# Refining a minibinder against translation elongation factor IF5A

The starting design was a helical minibinder of 91 residues. Its target was the translation elongation factor IF5A C-terminal domain-containing protein of Hortaea werneckii, of which the sequence used may represent a single domain.

Target sequence: MLGPVFKQYRVLDLRDDGRVVAMTETGDVKQGLPVLDQSNLLNRLADSFADGRGSVRVLVINDEGRELAVDYKVVHGSRL

Starting design: SREELAEIVKEEIDIIIATYIPLMEAAFRAGDKEAVRRYFAEFPRSLREAMDLVADPEDDEYDRRLLEHINRRLRERYPQFRRFLRIIFAQ

In silico complex, binder last:
Amino acid sequence: MLGPVFKQYRVLDLRDDGRVVAMTETGDVKQGLPVLDQSNLLNRLADSFADGRGSVRVLVINDEGRELAVDYKVVHGSRL
Amino acid sequence: SREELAEIVKEEIDIIIATYIPLMEAAFRAGDKEAVRRYFAEFPRSLREAMDLVADPEDDEYDRRLLEHINRRLRERYPQFRRFLRIIFAQ
């Protein structure tokens, strides 16, 4: 029960149902991360991802295996 | 140097945690679930903004080190913090 609370994943895709497809640092793929329903986060994330000018990374909270995207950033200059 | 900046950012992260944990606790004790949710939206955003001060787009090492620091601090407060998470995941 003492695993990491916050993690950072790379966004690979956004699903039509508003869930995020993301890759962990070890290369595992999360197929359907929900997004926190606050501060218009999903729409801001979707706009930044559609812009395509950088790598989008989500900040994820993990509680006993349940995961939720709670913020994001765009990394410019990334080779990935 | 970036190493010196990273240590300053760790101090800023400690301040953010010391700010938001009591705010969420006060909201939780008042039964104000909406306030807990609002603070919880602000808390990870503030953490991410602090991490961005030292972030390197070519190297995730500082992000990793700062997340490790955040997670260490939150594990010290884990029983308290989990109660807030129950509210967040219950939506």

None of these binders was made or assayed; all structures and binding effects were computed.

The binder met the target with helices 2, 3 and 4. Its Pro44, Leu47, Leu67, Ile70, Asn71 and Leu74 gathered around Phe6, on a target strand, while its Phe40, Leu85 and Phe89 lay against target Ile61. Salt bridges joined binder Arg48 to target Asp71, and binder Asp52 and Asp63 to target Lys73. Binder Asp60, Arg64 and Arg82 paired with target Arg57, Glu25 and Glu64, respectively.

Each variant was built on the best design so far and compared with it. A mutation was carried forward only if it improved predicted binding.

## 1. Arg37→Tyr

Arg37→Tyr, in binder helix 2, was predicted to be tolerated, with no clear gain. The arginine had only grazed target Gln38, whereas the tyrosine rested against both Leu36 and Gln38 in that loop. Elsewhere, binder Leu67 lost its packing with target Phe6, and binder Asn71 with target Val5, which may have offset the closer fit.

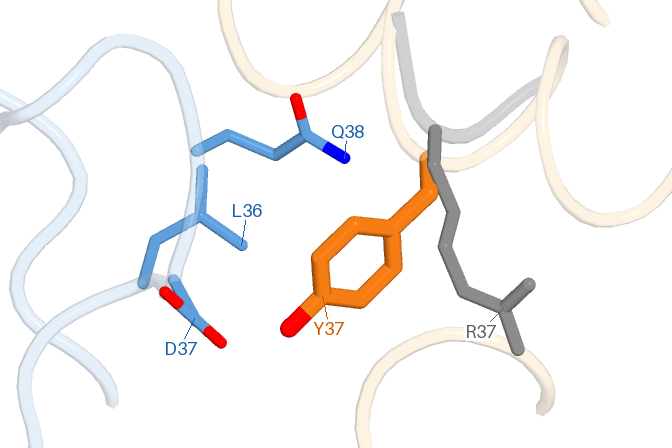
Arg37→Tyr, with the old side chain in gray, the new one in orange, and target Leu36, Asp37 and Gln38 in blue. Each close-up shows one of several predicted models, with close polar atoms joined by dashes; a bond that most other predictions lack is treated as absent in the text.

## 2. Arg48→His

The Arg48→His variant, also altered in helix 2, was predicted to bind worse. Arginine had formed a salt bridge with target Asp71 and a hydrogen bond to the backbone of target Tyr72. Histidine lay against target Leu59, Asp71, Tyr72 and Lys73 and hydrogen-bonded to Asp71, but kept neither original bond. A shorter, mostly neutral side chain was probably a poor substitute beside the carboxylate.

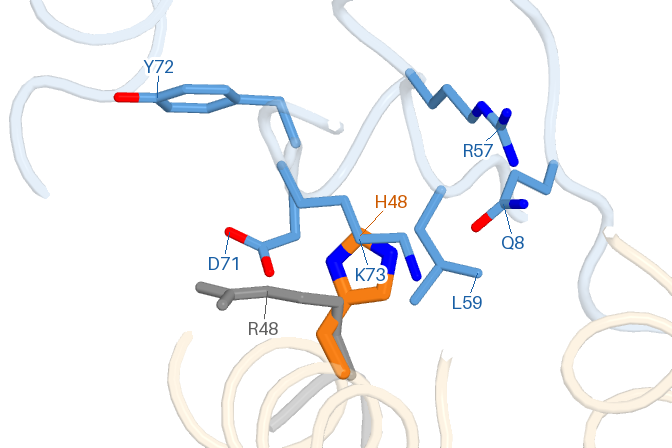
Arg48→His beside target Leu59, Asp71, Tyr72 and Lys73.

## 3. Arg82→Leu

Computed binding stayed about level with Arg82→Leu in helix 4. The salt bridge to target Glu64 disappeared, and the leucine settled against target Pro4 instead. Either the nonpolar contact compensated, or the charge pair had contributed little.

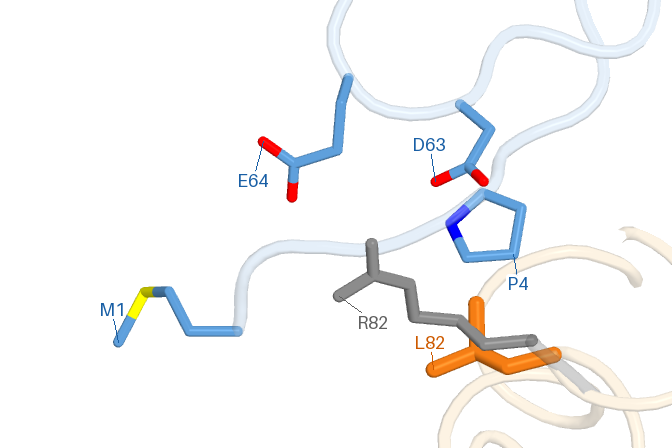
Arg82→Leu with target Met1, Pro4, Asp63 and Glu64.

## 4. Glu68→Asp

Glu68→Asp, in helix 3, was expected to leave affinity much as it was. The mutation shortened the side chain while preserving its charge, and neither residue touched the target consistently. Binder Phe89 lost its contact with target Asp63, at no evident cost.

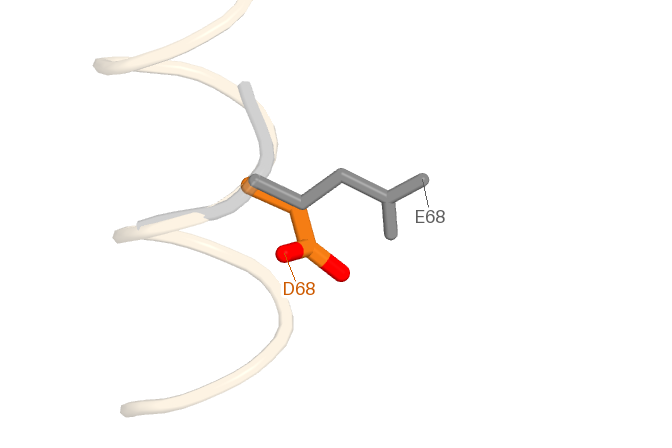
Glu68→Asp, with no target residue near enough to be drawn.

## 5. Asp52→Glu

Asp52→Glu, in helix 2, brought neither a predicted gain nor a predicted loss. Aspartate had formed a salt bridge with target Lys73, while the longer glutamate simply leaned against that lysine. Binder Asp63 still paired with it, which may explain the tolerance.

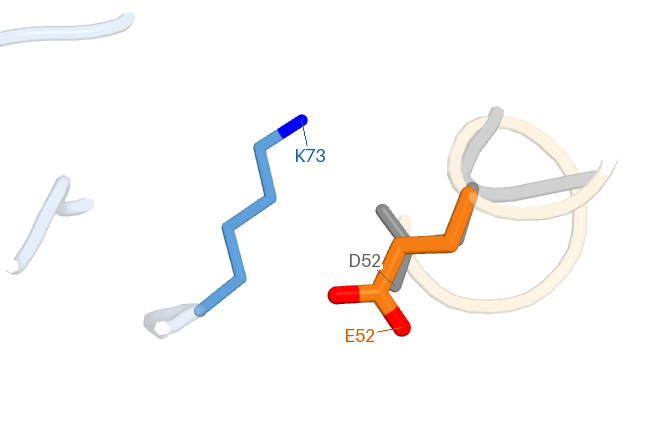
Asp52→Glu next to target Lys73.

## 6. Pro57→Leu

In a binder loop, Pro57→Leu was predicted to be neutral. Proline had skimmed target Val75, His76 and Ser78. The leucine made a backbone hydrogen bond to Ser78, but binder Asp63 lost its hydrogen bond to target Gln8, so the exchange may have been roughly even.

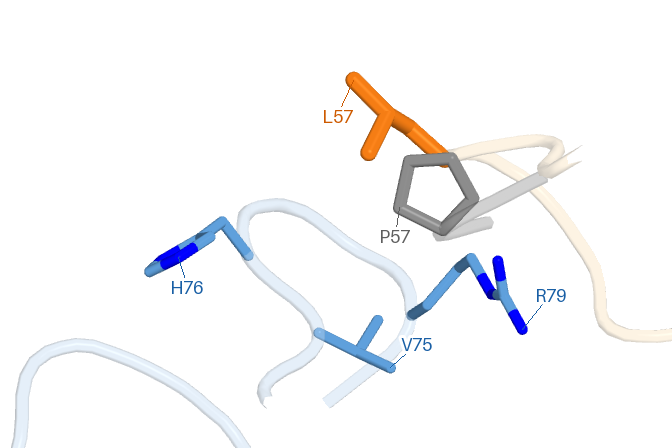
Pro57→Leu near target Val75, His76 and Arg79.

## 7. Ile70→Lys

Ile70→Lys, in helix 3, caused a large predicted loss. Both side chains contacted target Phe6, but lysine brought a charge into the nonpolar cluster around the ring. Stripping water from an ammonium group without supplying a partner is costly, and this was a likely cause.

The effects also spread. Binder Arg45 lost its packing with target Asp71, and binder Asp60 its salt bridge with target Arg57. New contacts from binder Gln91 to target Val35, Leu36 and Asp37 did not make up the difference.

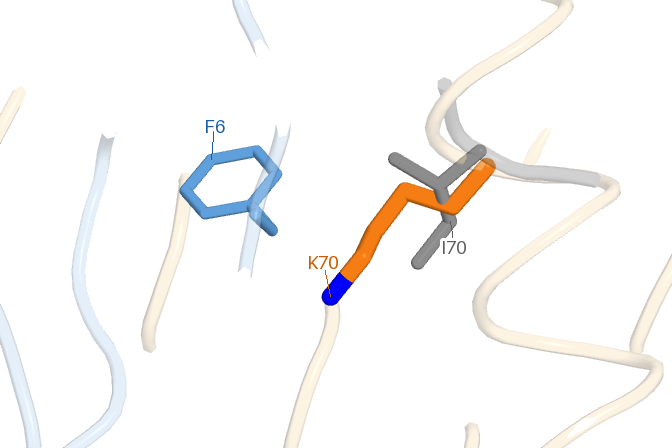
Ile70→Lys beside target Phe6.

## 8. Pro57→Tyr

The loop variant Pro57→Tyr was predicted to bind about as well as the best design so far. Tyrosine reached target Arg79, and binder Leu67 gained contact with target Gln8. Against this, binder Asp60 and Asp63 lost their respective bonds to target Arg57 and Gln8. As with leucine here, new contacts appeared to be balanced by losses nearby.

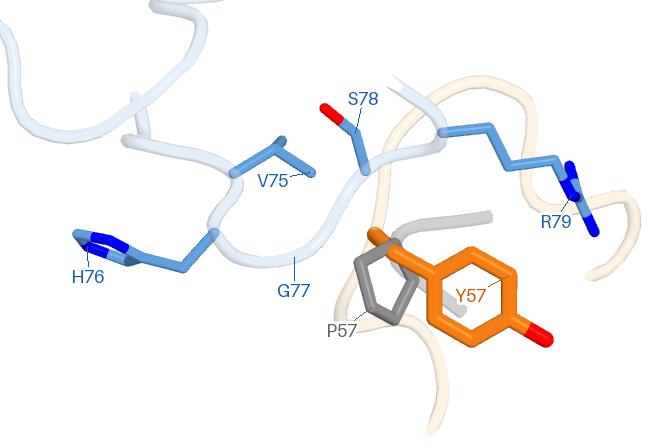
Pro57→Tyr alongside the target stretch from Val75 to Arg79.

## 9. Arg45→Lys

Arg45→Lys, in helix 2, made little difference to computed binding. Arginine had rested on target Asp71, which lysine scarcely reached, and binder Leu67 slipped off target Phe6. The positive charge was preserved, and the exact packing of this side chain seemed unimportant.

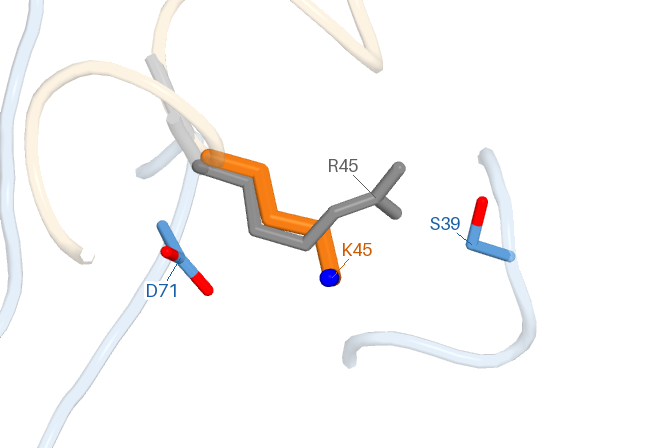
Arg45→Lys with target Ser39 and Asp71.

## 10. Leu47→Arg

Leu47→Arg, in helix 2, was predicted to be tolerated, without benefit. Leucine had touched target Phe6, whereas arginine lay against target Leu59, close to the like charge of target Lys73.

Neighboring contacts shifted as well. Binder Pro44 left Phe6 and met target Asp71, binder Arg45 and Arg48 lost some packing, and binder Phe40 picked up target Phe6 and Leu36. Unlike Lys70, the new charged residue did not sit against Phe6, which may be why it was accommodated.

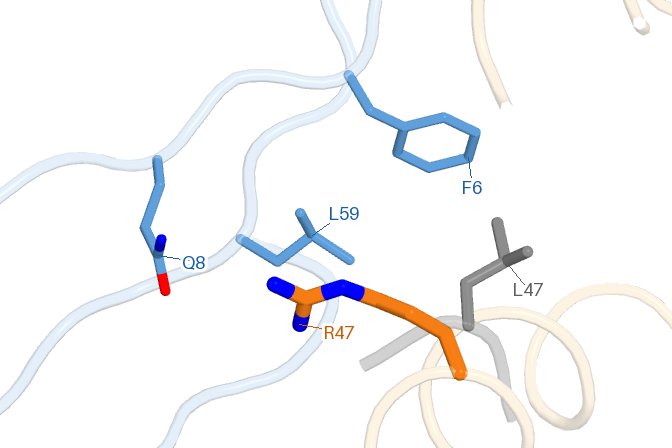
Leu47→Arg among target Phe6, Gln8 and Leu59.

## 11. Arg48→Phe

Computed binding went down with Arg48→Phe. The ring spread across target Gln8, Arg57, Val58, Leu59, Asp71, Tyr72 and Lys73, while binder Pro57 and Phe81 gained contact with target Gly77 and Phe6, respectively. Phenylalanine, however, could supply neither the salt bridge to Asp71 nor the hydrogen bond to the Tyr72 backbone. Broader packing apparently could not replace those polar interactions.

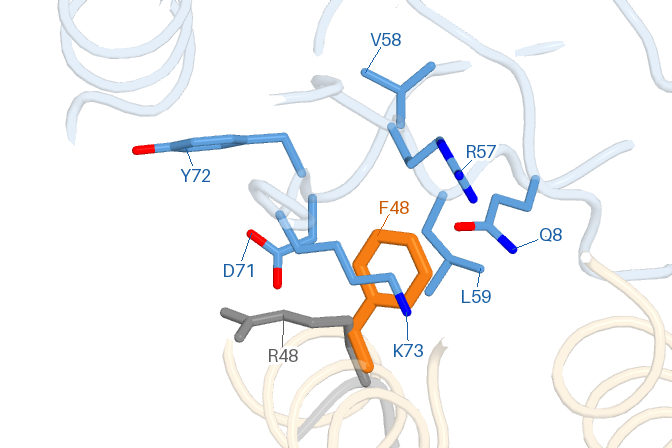
Arg48→Phe with target Gln8, Arg57 to Leu59, and Asp71 to Lys73.

## 12. Glu58→Asn

No appreciable change in affinity was expected from Glu58→Asn, in the binder loop. Glutamate had made only glancing contact with target Gly77 and Arg79, and asparagine merely brushed Gly77. The negative charge seemed to contribute little at this edge of the interface.

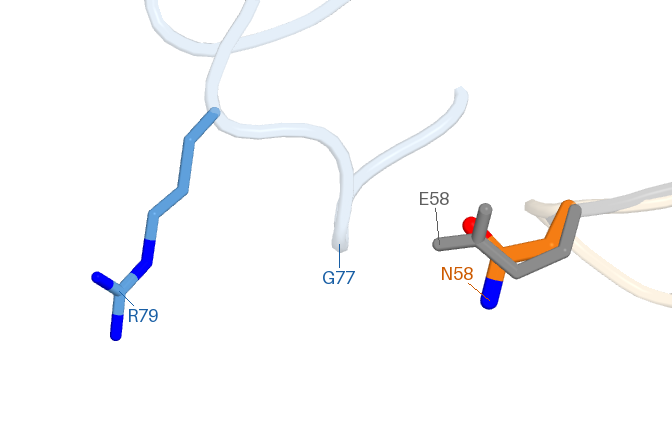
Glu58→Asn near target Gly77 and Arg79.

## 13. Arg48→Met

Arg48→Met was expected to reduce affinity. Methionine, long and flexible but uncharged, fitted against target Leu59, Asp71, Tyr72 and Lys73 without arginine's polar bonds. Binder Arg45 took up a salt bridge with Asp71, while binder Pro44 and Leu67 lost contact with target Phe6.

Together with histidine and phenylalanine, this suggested that position 48 needed the charge and hydrogen-bonding reach of a guanidinium group. The starting design remained the best design so far.

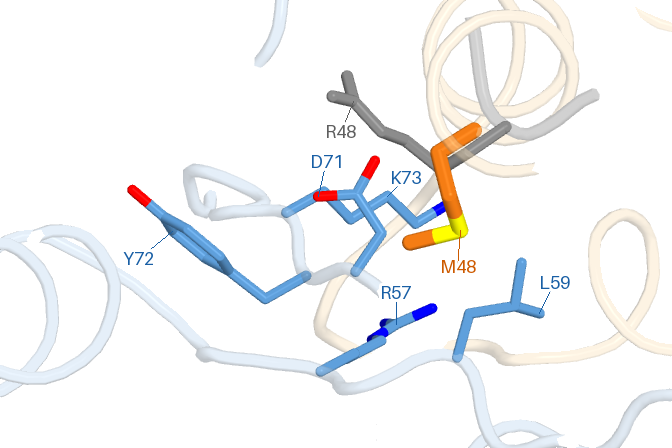
Arg48→Met beside target Arg57, Leu59, Asp71, Tyr72 and Lys73.

## 14. Phe81→Leu

The Phe81→Leu variant, altered in helix 4, was predicted to bind better. Phenylalanine had made only marginal contact with target Ile61. Leucine instead nestled against target Pro4, and binder Tyr78 gained a hydrogen bond to target Glu64. The smaller, branched side chain may have let the helix sit more comfortably beside the target's N-terminal loop. This mutation was carried forward.

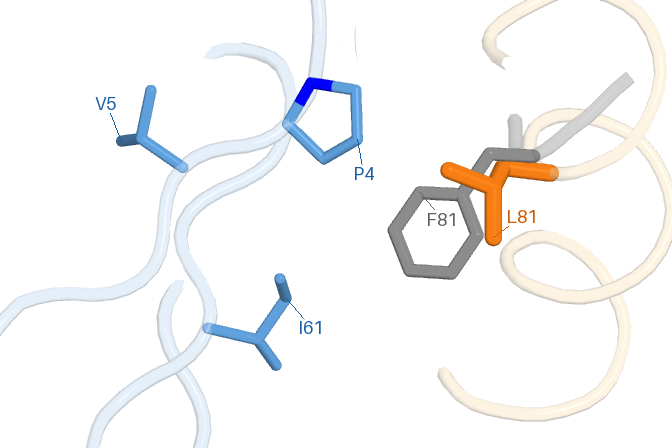
Phe81→Leu with target Pro4, Val5 and Ile61.

## 15. Phe89→His

Phe89→His, added to helix 4 of the Leu81 design, was predicted to be advantageous. Phenylalanine had lain against target Asp63, Arg66, Glu67 and Leu68, a largely charged patch, and histidine retained only Arg66 and Leu68.

Elsewhere, binder Phe43 met target Phe6, binder Leu67 met target Lys7, and binder Arg82 formed a salt bridge with target Asp63, which lost a hydrogen bond from binder Tyr78. The smaller polar ring may have suited the patch better, or the benefit may have come from these wider adjustments. The design with Leu81 and His89 became the best design so far.

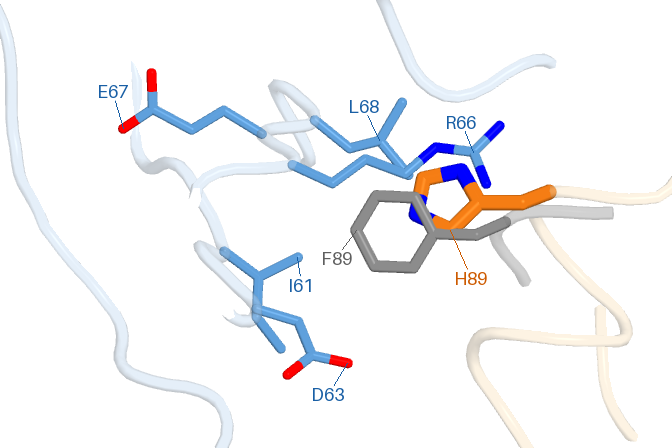
Phe89→His beside target Ile61, Asp63, Arg66, Glu67 and Leu68.

## 16. Phe40→Leu

Phe40→Leu, in helix 2, gave a predicted loss relative to the Leu81/His89 design and was not kept. The aromatic ring had spanned target Leu36 and Ile61, whereas leucine hardly reached Leu36 and no longer met Ile61. Binder Leu81, Arg82 and Ile88 gained contact with target Ile61, Pro4 and Leu36, respectively, but the smaller side chain probably left this hydrophobic site underfilled.

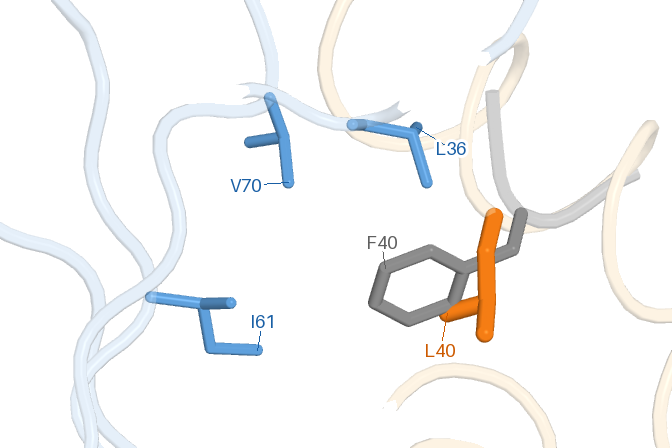
Phe40→Leu among target Leu36, Ile61 and Val70.

## 17. Arg86→Glu

With Arg86→Glu in helix 4, computed binding was essentially unchanged, and the mutation was not retained. Neither side chain made lasting contact with the target, which probably explains why even a charge reversal mattered so little.

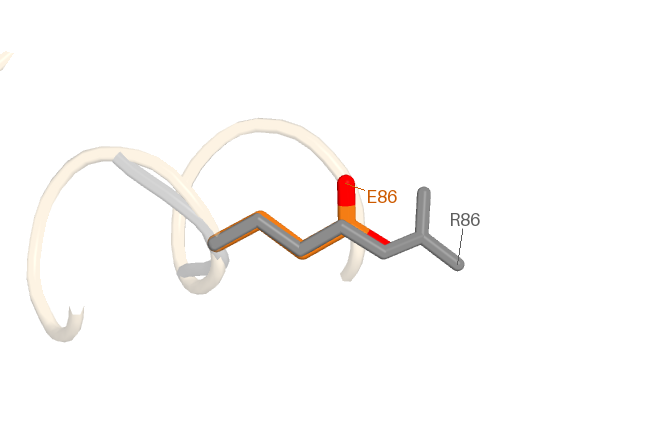
Arg86→Glu, with no target residue close enough to appear.

## The final design

The best design overall carried Phe81→Leu/Phe89→His. It was predicted to bind better than the starting design, and its interface was modelled with confidence.

Final sequence: SREELAEIVKEEIDIIIATYIPLMEAAFRAGDKEAVRRYFAEFPRSLREAMDLVADPEDDEYDRRLLEHINRRLRERYPQLRRFLRIIHAQ

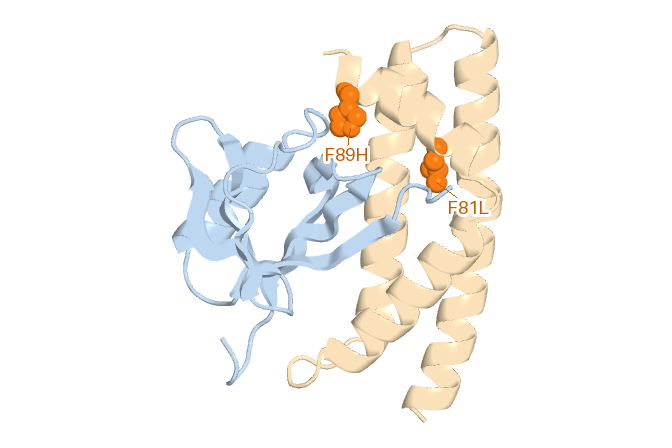
The final complex, with the target in pale blue, the binder in pale orange, and the side chains from Phe81→Leu/Phe89→His as orange spheres.

## What this target wants from a binder

The predictions favored a nonpolar enclosure for target Phe6, supplied in the final design by binder Phe43, Pro44, Leu47, Leu67, Ile70 and Leu74. Binder position 70 appeared to need a hydrophobic side chain, although position 47 accepted an arginine that lay elsewhere. At binder position 40, a large aromatic ring spanning target Leu36 and Ile61 was preferred to leucine.

On the polar side of the interface, they favored arginine at binder position 48, bonded to target Asp71 and the backbone of target Tyr72. The salt bridges from binder positions 52 and 82 were dispensable when removed singly from the starting design. In helix 4, fit seemed to matter more than bulk, with leucine preferred at position 81, against target Pro4, and histidine at position 89, against target Arg66 and Leu68.

The mutations tried at binder positions 37, 45, 57, 58, 68 and 86 offered no predicted advantage. The changes that the predictions argued against were placing a charge at position 70, shrinking Phe40, and trading the polar bonds of Arg48 for more extensive packing.